Interviewer: What is the starting design, and how does it sit on its target?

Designer: It is a nanobody against the Lmo2464 protein from Bacilli. Every structure and outcome here is computed from modelled interfaces, and none is measured.

Interviewer: The target sequence is: MEKKRTRAEELGITRRKILDTARDLFMEKGYRAVSTREIAKIANITQPALYHHFEDKESLYIEVVRELTQNIQVEMHPIMQTNKAKEEQLHDMLIMLIEEHPTNILLMIHDILNEMKPENQFLLYKLWQKTYLEPFQQFFERLENAGELRNGISAETAARYCLSTISPLFSGKGSFAQKQTTTEQIDELINLMMFGICKKEV

The starting nanobody, numbered sequentially along its chain, is: EVQLVESGGGLVQAGESLRLSCAASGSISDFRVVGWYRQPPGKQREGVAAIIFGEILYYAESVKGRFAISKANAKNTVYLQMNSLRPEDTAVYYCKVRRRGENYWGQGTQVTVSS

A model of the two together, with the target as the first chain:
Amino acid sequence: MEKKRTRAEELGITRRKILDTARDLFMEKGYRAVSTREIAKIANITQPALYHHFEDKESLYIEVVRELTQNIQVEMHPIMQTNKAKEEQLHDMLIMLIEEHPTNILLMIHDILNEMKPENQFLLYKLWQKTYLEPFQQFFERLENAGELRNGISAETAARYCLSTISPLFSGKGSFAQKQTTTEQIDELINLMMFGICKKEV
Amino acid sequence: EVQLVESGGGLVQAGESLRLSCAASGSISDFRVVGWYRQPPGKQREGVAAIIFGEILYYAESVKGRFAISKANAKNTVYLQMNSLRPEDTAVYYCKVRRRGENYWGQGTQVTVSS
């Protein structure tokens, strides 16, 4: 005998579909480019069903960001507490963001600052900063304190540079190096970030 | 598609222990993150413990020293050993795994700790 789902179970399934669909669209295309009609269509539900769960597009975006940032915070900080070599830690941090939580991080901060109502911006910006900027800033602060950063480069600058250089990898296309795995692309970026492009003069 | 089935929850007195199990329908070695979350009554779901990239351990501050996460790849099972349970540990406990951005959740198992 097939057991029928309860209404509560059906609502929970529908809410999960909406959140997952919205996350993927918002993080790929940006807040302004996504409509609740598009989300409902891809989630295979009606717009009234979507609005039963979420008052408006901004409320949906806020919930997407809250859930994503909580998951990342749980997972990112332990990586930084390992005794692995610095390049290996950075690699693990980047894999966590790129493969496990594919998020256009710079698009997210842009949307928070330019598309959200003022009453929501501060909370969302703090979540973004704590989740994405702070871990890399702490990583590079350890390097700075050990004398391993070049003069004139702050840990915050290094962290922002790191986040900006990984943005192309969130598309999931590997658009220029079709044969490289994500791991190979990340290792190449780490090498460029840590050692630069040009040979040093002897 | 991955299915997760939690077991081992129940009603216990403060100071007692429980061991939660989460059986996975696929190979658990394929998931880079496995872990346990909980939702206390009337509160948001929160992280409890996780194994990240097969070796890196996360524990919430409220459970450090009392809870231990482990896995048995041969049995496709994730465990949460919960010792010295307190009333504030009362919650629905969820197993979660993730592969390439996709989260798979179990149905949850109730843990109730009476004083």
């Amino acid at each position: 005998m097939e057991k029928k789902r309860t209404r509560a179970e059906e609502l929970g399934i529908t809410r999960r579909k909406i959140l997952d669909t919205a996350r993927d669209l918002f993080m790929e295309k940006g807040y302004r480019a996504v409509s609740t009609r598009e989300i409902a269509k891809i989630a295979n539900i009606t717009q009234p069903a979507l609005y039963h769960h979420f008052e408006d597009k901004e409320s949906l975006y806020i919930e997407v960001v809250r859930e994503l940032t909580q998951n990342i915070q749980v997972e990112m900080h332990p990586i930084m507490q390992t005794n692995k070599a610095k390049e290996e830690q950075l690699h693990d941090m980047l894999i966590m963001l790129i493969e496990e939580h594919p998020t256009n991080i710079l698009l997210m901060i842009h949307d928070i600052l330019n598309e959200m109502k003022p009453e929501n911006q501060f909370l969302l910006y703090k979540l973004w900063q704590k989740t994405y900027l702070e871990p890399f800033q702490q990583f590079f602060e350890r390097l700075e304190n050990a004398g391993e950063l070049r003069n004139g480069i702050s840990a915050e600058t290094a962290a922002r540079y790191c986040l900006s250089t990984i943005s192309p990898l969130f598309s999931g296309k590997g658009s220029f190096a079709q044969k490289q795995t994500t791991t190979e692309q990340i290792d190449e970026l780490i090498n460029l970030m840590m050692f630069g492009i040009c040979k040093k003069e002897v | 598609e991955v299915q997760l089935v939690e077991s081992g929850g129940g009603l216990v007195q403060a100071g007692e222990s429980l061991r939660l199990s989460c059986a996975a329908s696929g190979s658990i070695s394929d998931f880079r993150v496995v872990g346990w979350y909980r939702q206390p009554p009337g509160k948001q779901r929160e992280g409890v413990a996780a194994i990240i990239f097969g070796e890196i351990l996360y524990y919430a501050e409220s459970v450090k020293g009392r809870f231990a996460i482990s896995k048995a790849n041969a049995k496709n099972t994730v465990y949460l050993q919960m010792n010295s349970l307190r009333p504030e540990d009362t919650a629905v406990y969820y197993c979660k795994v993730r592969r390439r951005g996709e989260n798979y959740w179990g149905q949850g198992t109730q843990v109730t700790v009476s004083s």

Which parts meet?

Designer: The binder's CDR2 lays Ile52, Phe53, Ile56 and Tyr58 on a largely hydrophobic helical patch that includes target Val74, Pro78, Ile79 and Ile95. Binder Arg32 in CDR1, with Lys96 and Arg98 in CDR3, forms salt bridges to an acidic group of target residues: Glu75, Glu99 and Glu100.

Interviewer: Would valine in place of the binder's Ile56, with arginine in place of Tyr58, compromise its hold?

Designer: Yes, the predicted hold is far weaker, with no reliable pose. In the template, the best design so far, Ile56 rests on target Pro78, Ile79 and Thr82, and Tyr58 covers target Val74 and Pro78. A shorter side chain and a new charge probably suit this nonpolar surface poorly.

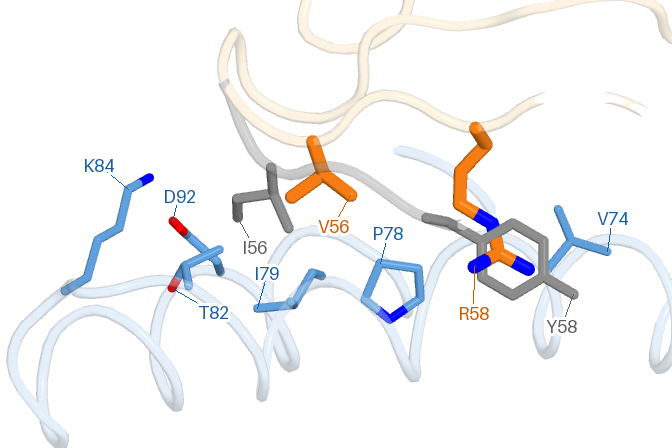
Valine at 56 and arginine at 58 near target Val74, Pro78, Ile79 and Thr82, with old side chains gray, new ones orange and target residues blue. The close-ups each come from a single predicted structure, whose polar contacts are dashed; the text goes by what most predictions agree on, which may be fewer bonds.

Interviewer: How would you characterise valines in place of Ile52 and Phe53?

Designer: Predicted binding is severely impaired, and no convincing pose emerges. Ile52 normally meets target Glu75, Pro78 and Ile79, while Phe53 reaches target Ile79, Asp92, Ile95 and Met96. Shrinking both may leave the patch underfilled.

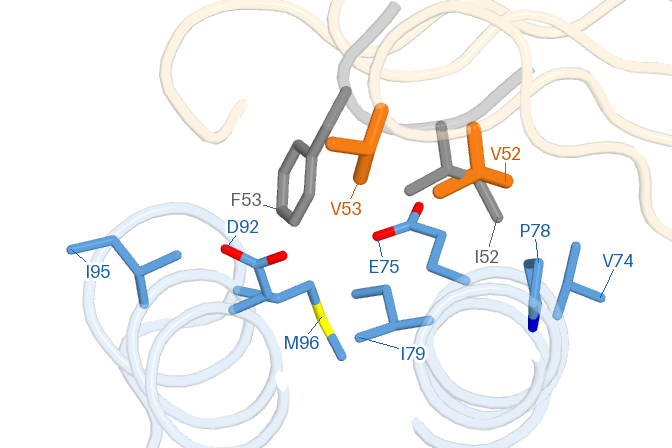
Valines at 52 and 53 near target Glu75, Pro78, Ile79 and Ile95.

Interviewer: Should tyrosine in place of Leu57, with leucine in place of Glu102, be avoided?

Designer: Not necessarily; the pair is predicted to be neutral, and the template stays. Either residue at 57 only grazes target Pro78. Leu102 removes a negative charge near target Asp24 but finds no lasting contact. Both positions look peripheral.

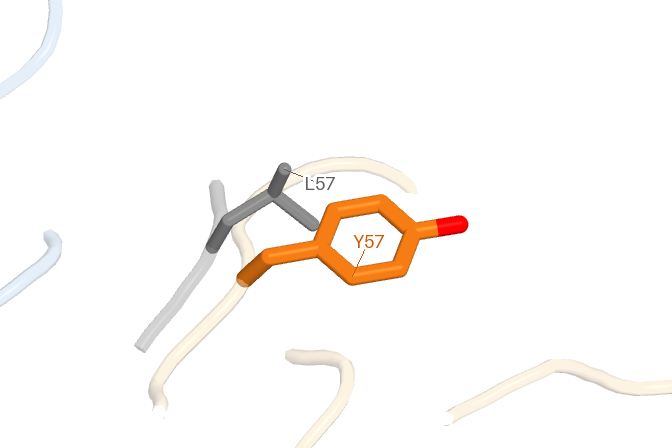
Tyrosine in place of Leu57, with no target residue close enough to draw.

Interviewer: Is affinity preserved with asparagines in place of Arg32 and Tyr58, tyrosine in place of Phe53 and methionine in place of Ile56?

Designer: No, predicted affinity falls steeply and the pose is uncertain. Asparagine cannot reproduce Arg32's salt bridges to target Glu99 and Glu100, and three residues on the hydrophobic patch change too. The blame cannot be divided.

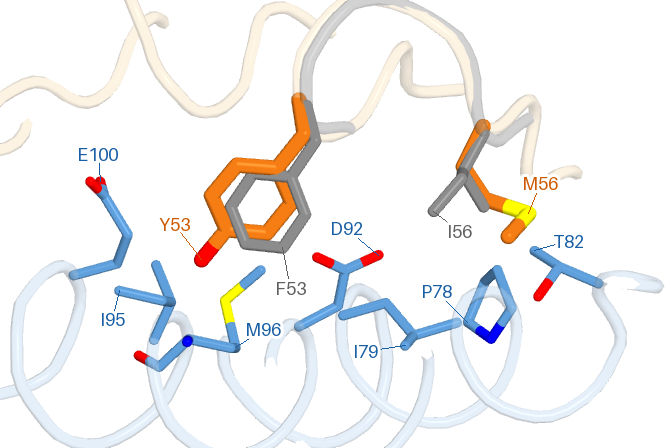
Tyrosine at 53 and methionine at 56, laid onto the template's pose near target Pro78, Ile79 and Ile95.

Interviewer: Would tyrosine in place of Val33, with leucine in place of Phe53, compromise the hold?

Designer: Unlikely; the predicted hold tightens greatly, and this variant becomes the template. Tyr33 lies against target Glu75, as valine did, but offers a broader surface. Leu53 keeps target Ile79 and Asp92 while giving up Ile95 and Met96. Binder Arg32 now reaches target Ile95, and Lys96 loses its salt bridge to target Glu75. The contacts don't readily explain so large a gain, and neither substitution can take sole credit.

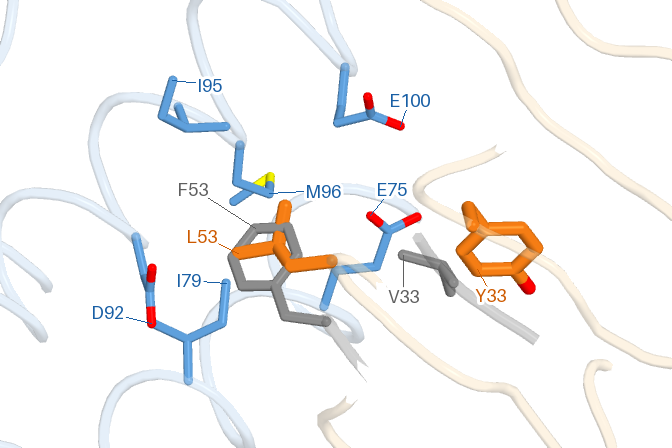
Tyrosine at 33 and leucine at 53 near target Glu75, Ile79, Asp92 and Ile95.

Interviewer: What is the outcome of tyrosine in place of Arg32, aspartate in place of Glu55, valine in place of Ile56 and leucine in place of Gly101?

Designer: Predicted binding is heavily impaired. Tyr32 touches target Glu99 and Glu100 but forms no salt bridge. Leu101 meets target Pro102 but loses glycine's backbone hydrogen bond to target Glu99. Asp55 still pairs with target Lys84 and Val56 keeps isoleucine's partners, so the lost bonds to target Glu99 are the likelier cause.

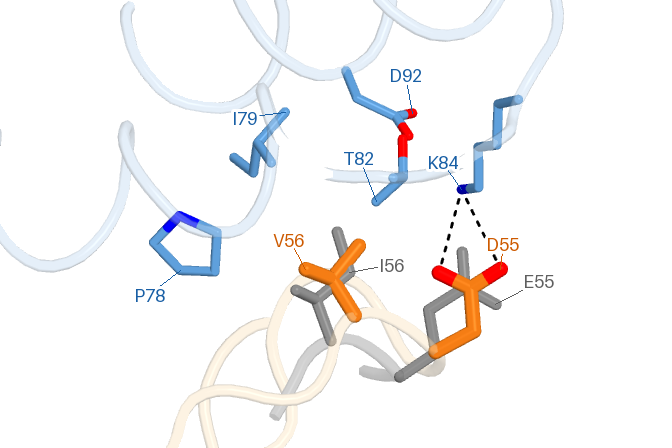
Aspartate at 55 and valine at 56 near target Pro78, Ile79, Thr82 and Lys84.

Interviewer: Should lysine in place of Arg100, with glutamine in place of Asn103, be avoided?

Designer: Not necessarily; predicted binding hardly moves, so neither is kept here. Lys100, like arginine, only brushes target Glu99 and Glu100. The longer Gln103 gains a hydrogen bond to target Asp20, without evident benefit.

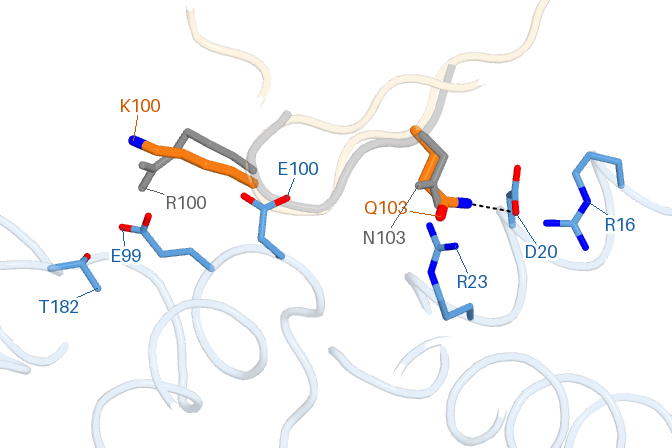
Lysine at 100 and glutamine at 103 near target Asp20, Arg23, Glu99 and Glu100.

Interviewer: Are alanine in place of Arg100 and proline in place of Asn103 tolerated?

Designer: Yes, with computed affinity about unchanged, and the template stands. Old and new residues alike merely skim the target, position 100 at its Glu99 and Glu100, and position 103 at its Arg23. That slight involvement may explain the tolerance.

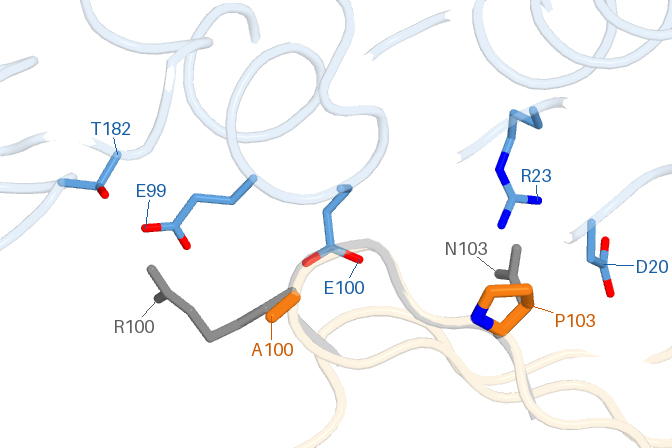
Alanine at 100 and proline at 103 near target Arg23, Glu99 and Glu100.

Interviewer: Would serine in place of Glu55, with glutamate in place of Arg100, loosen the hold?

Designer: Unlikely; the predicted hold stays about the same, as does the template. Ser55 gives up a salt bridge to target Lys84 but also escapes the like charge of target Asp92, and these may cancel. The reversed charge at binder position 100 makes only glancing contact with target Glu99.

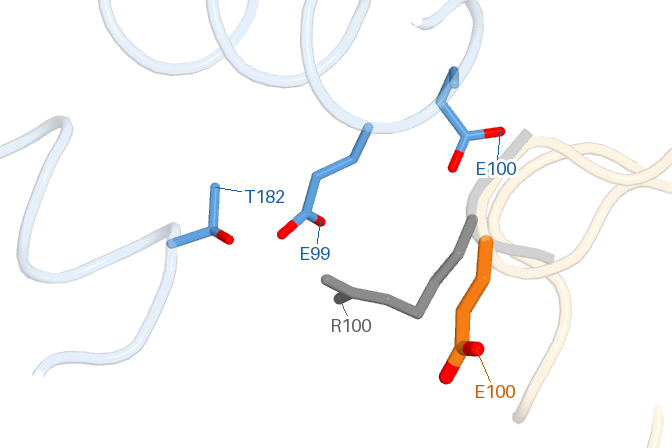
Glutamate in place of binder Arg100 near target Glu99, Glu100 and Thr182.

Interviewer: How would you characterise valine in place of Tyr58, with threonine in place of Arg98?

Designer: Modelled binding is far worse, with no dependable pose. Arg98 bridges target Glu75 and Glu100, which short, neutral threonine cannot do. Valine also offers target Val74 and Pro78 less surface than Tyr58. Either loss could be responsible.

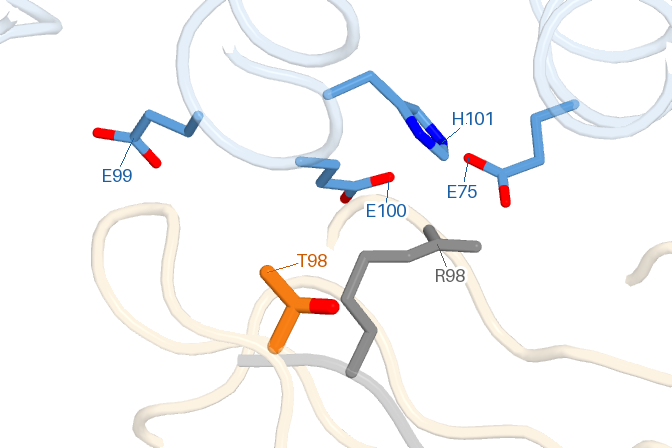
Threonine at 98 near target Glu75, Glu99, Glu100 and His101.

Interviewer: Should we avoid leucine in place of Arg32, phenylalanines in place of Leu53 and Leu57, and tyrosine in place of Arg98?

Designer: Yes, predicted binding drops sharply, leaving no trustworthy pose. Phe53 was compatible with the starting pose, and position 57 is marginal. Suspicion therefore falls on removing both arginines that pair with target Glu75, Glu99 and Glu100.

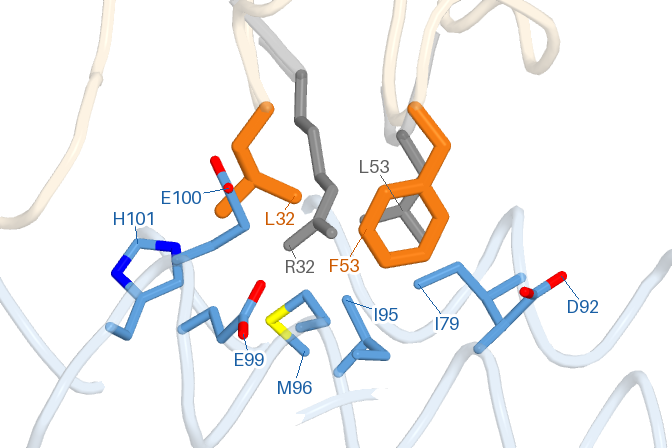
Leucine at 32 and phenylalanine at 53, laid onto the template's pose near target Ile79, Ile95, Glu99 and Glu100.

Interviewer: Are lysines in place of Arg32 and Arg100, serine in place of Glu55 and glutamine in place of Asn103 tolerated?

Designer: Yes, predicted affinity even improves, and all four enter the template. Lys32 keeps the salt bridge to target Glu99. Lys100 now lies against that glutamate and makes a backbone hydrogen bond to target Glu100. Gln103 bonds to target Asp20, Ser55 has no steady partner, and binder Arg98 regains its hydrogen bond to target His101. Three of these substitutions appeared in neutral variants, so the gain may come from Lys32 or from the combination.

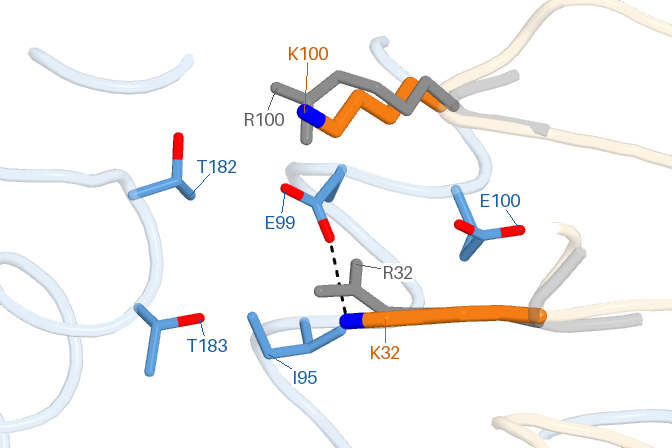
Lysines at 32 and 100 near target Ile95, Glu99 and Glu100.

Interviewer: Would glycine in place of Lys32, tyrosine in place of Leu57, threonine in place of Arg98 and arginine in place of Lys100 compromise the hold?

Designer: Yes, severely in the prediction, and the pose is unresolved. Tyr57 and Arg100 have both been accommodated before. The probable cause is losing the charges at 32 and 98 that engage the target's glutamates, along with Arg98's bond to target His101.

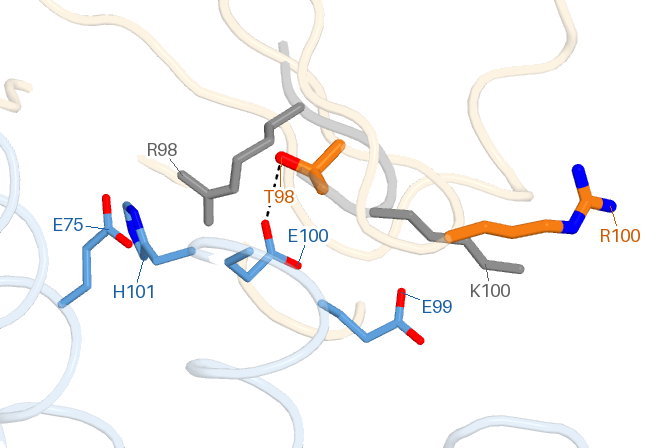
Threonine at 98 and arginine at 100 near target Glu75, Glu99, Glu100 and His101.

Interviewer: What is the outcome of glycines in place of Tyr33 and Tyr58, with phenylalanines in place of Leu53 and Ile56?

Designer: Predicted binding is greatly impaired, without a credible pose. The glycines remove the rings lying on target Glu75 and Val74 and may make the backbone more flexible. The phenylalanines could also crowd each other around target Ile79.

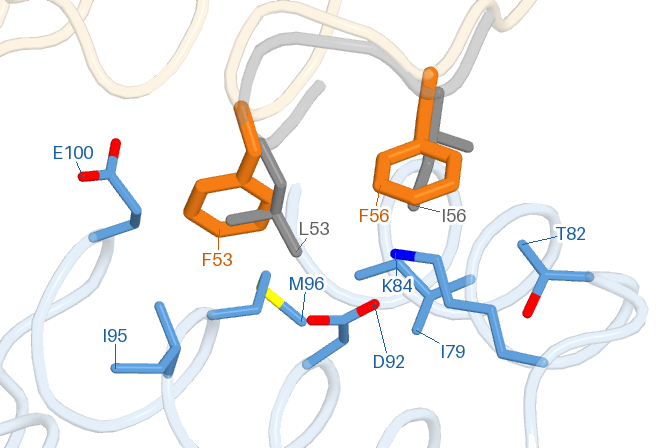
Phenylalanines at 53 and 56, laid onto the template's pose near target Ile79, Thr82 and Ile95.

Interviewer: Should we avoid glutamine in place of Tyr33, proline in place of Ile56, serine in place of Tyr58 and lysine in place of Arg98?

Designer: Yes, computed binding falls a long way, and no pose is secure. Packing against target Glu75, Val74 and Ile79 is probably disturbed. Lysine keeps the charge at 98 but lacks arginine's forked hydrogen-bonding group, though its own effect cannot be separated here.

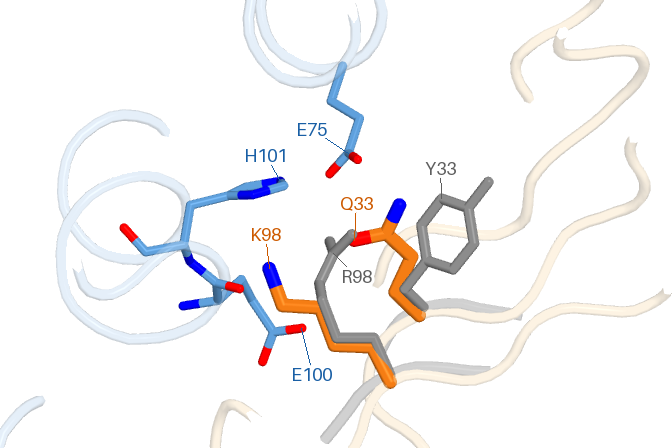
Glutamine at 33 and lysine at 98, laid onto the template's pose near target Glu75, Glu100 and His101.

Interviewer: Is affinity preserved with arginine in place of Tyr33, leucine in place of Ile52, phenylalanine in place of Leu53 and proline in place of Gly101?

Designer: No, much of the predicted affinity is lost, and no clear pose forms. Both Tyr33 and Ile52 rest on target Glu75, and their replacements may fit it poorly despite arginine's complementary charge. Proline also lacks a backbone NH and restricts the loop where Gly101 bonds to target Glu99.

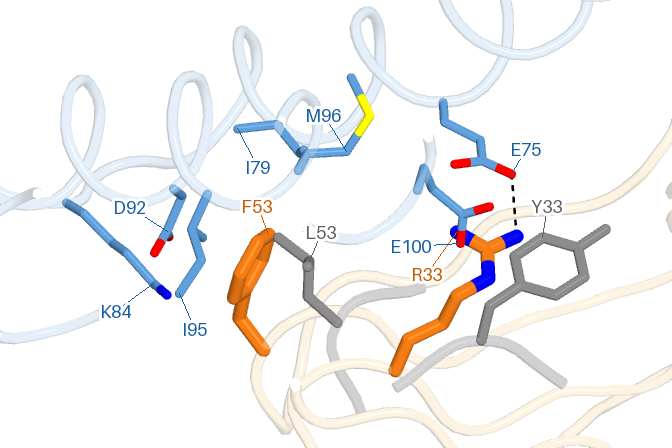
Arginine at 33 and phenylalanine at 53 near target Glu75, Ile79 and Asp92.

Interviewer: Which design comes out best overall?

Designer: The one carrying Lys32, Tyr33, Leu53, Ser55, Lys100 and Gln103. Its predicted binding is far better than the start's, and its interface is modelled with confidence.

Its sequence is: EVQLVESGGGLVQAGESLRLSCAASGSISDFKYVGWYRQPPGKQREGVAAIILGSILYYAESVKGRFAISKANAKNTVYLQMNSLRPEDTAVYYCKVRRKGEQYWGQGTQVTVSS

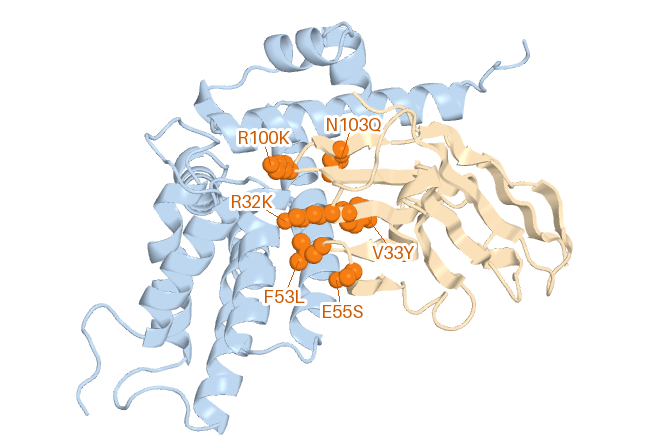
The final complex, with the target pale blue, the binder pale orange and side chains that differ from the start as orange spheres.

Interviewer: What does this target want from a binder?

Designer: The predictions favor positive charge against target Glu75, Glu99 and Glu100, supplied by binder Arg98 and a basic residue at 32, with Gly101 making a backbone bond alongside. They also favor close packing: Tyr33 and Ile52 on target Glu75, Leu53 and Ile56 on target Ile79, and Tyr58 on target Val74. Binder positions 55, 57, 100, 102 and 103 appear more forgiving.

Every variant that replaces Tyr58, Arg98 or Gly101, or removes the charge at 32, is predicted to fare far worse, though always with other substitutions present. The predictions argue against those changes, and against shrinking several hydrophobic CDR2 side chains together.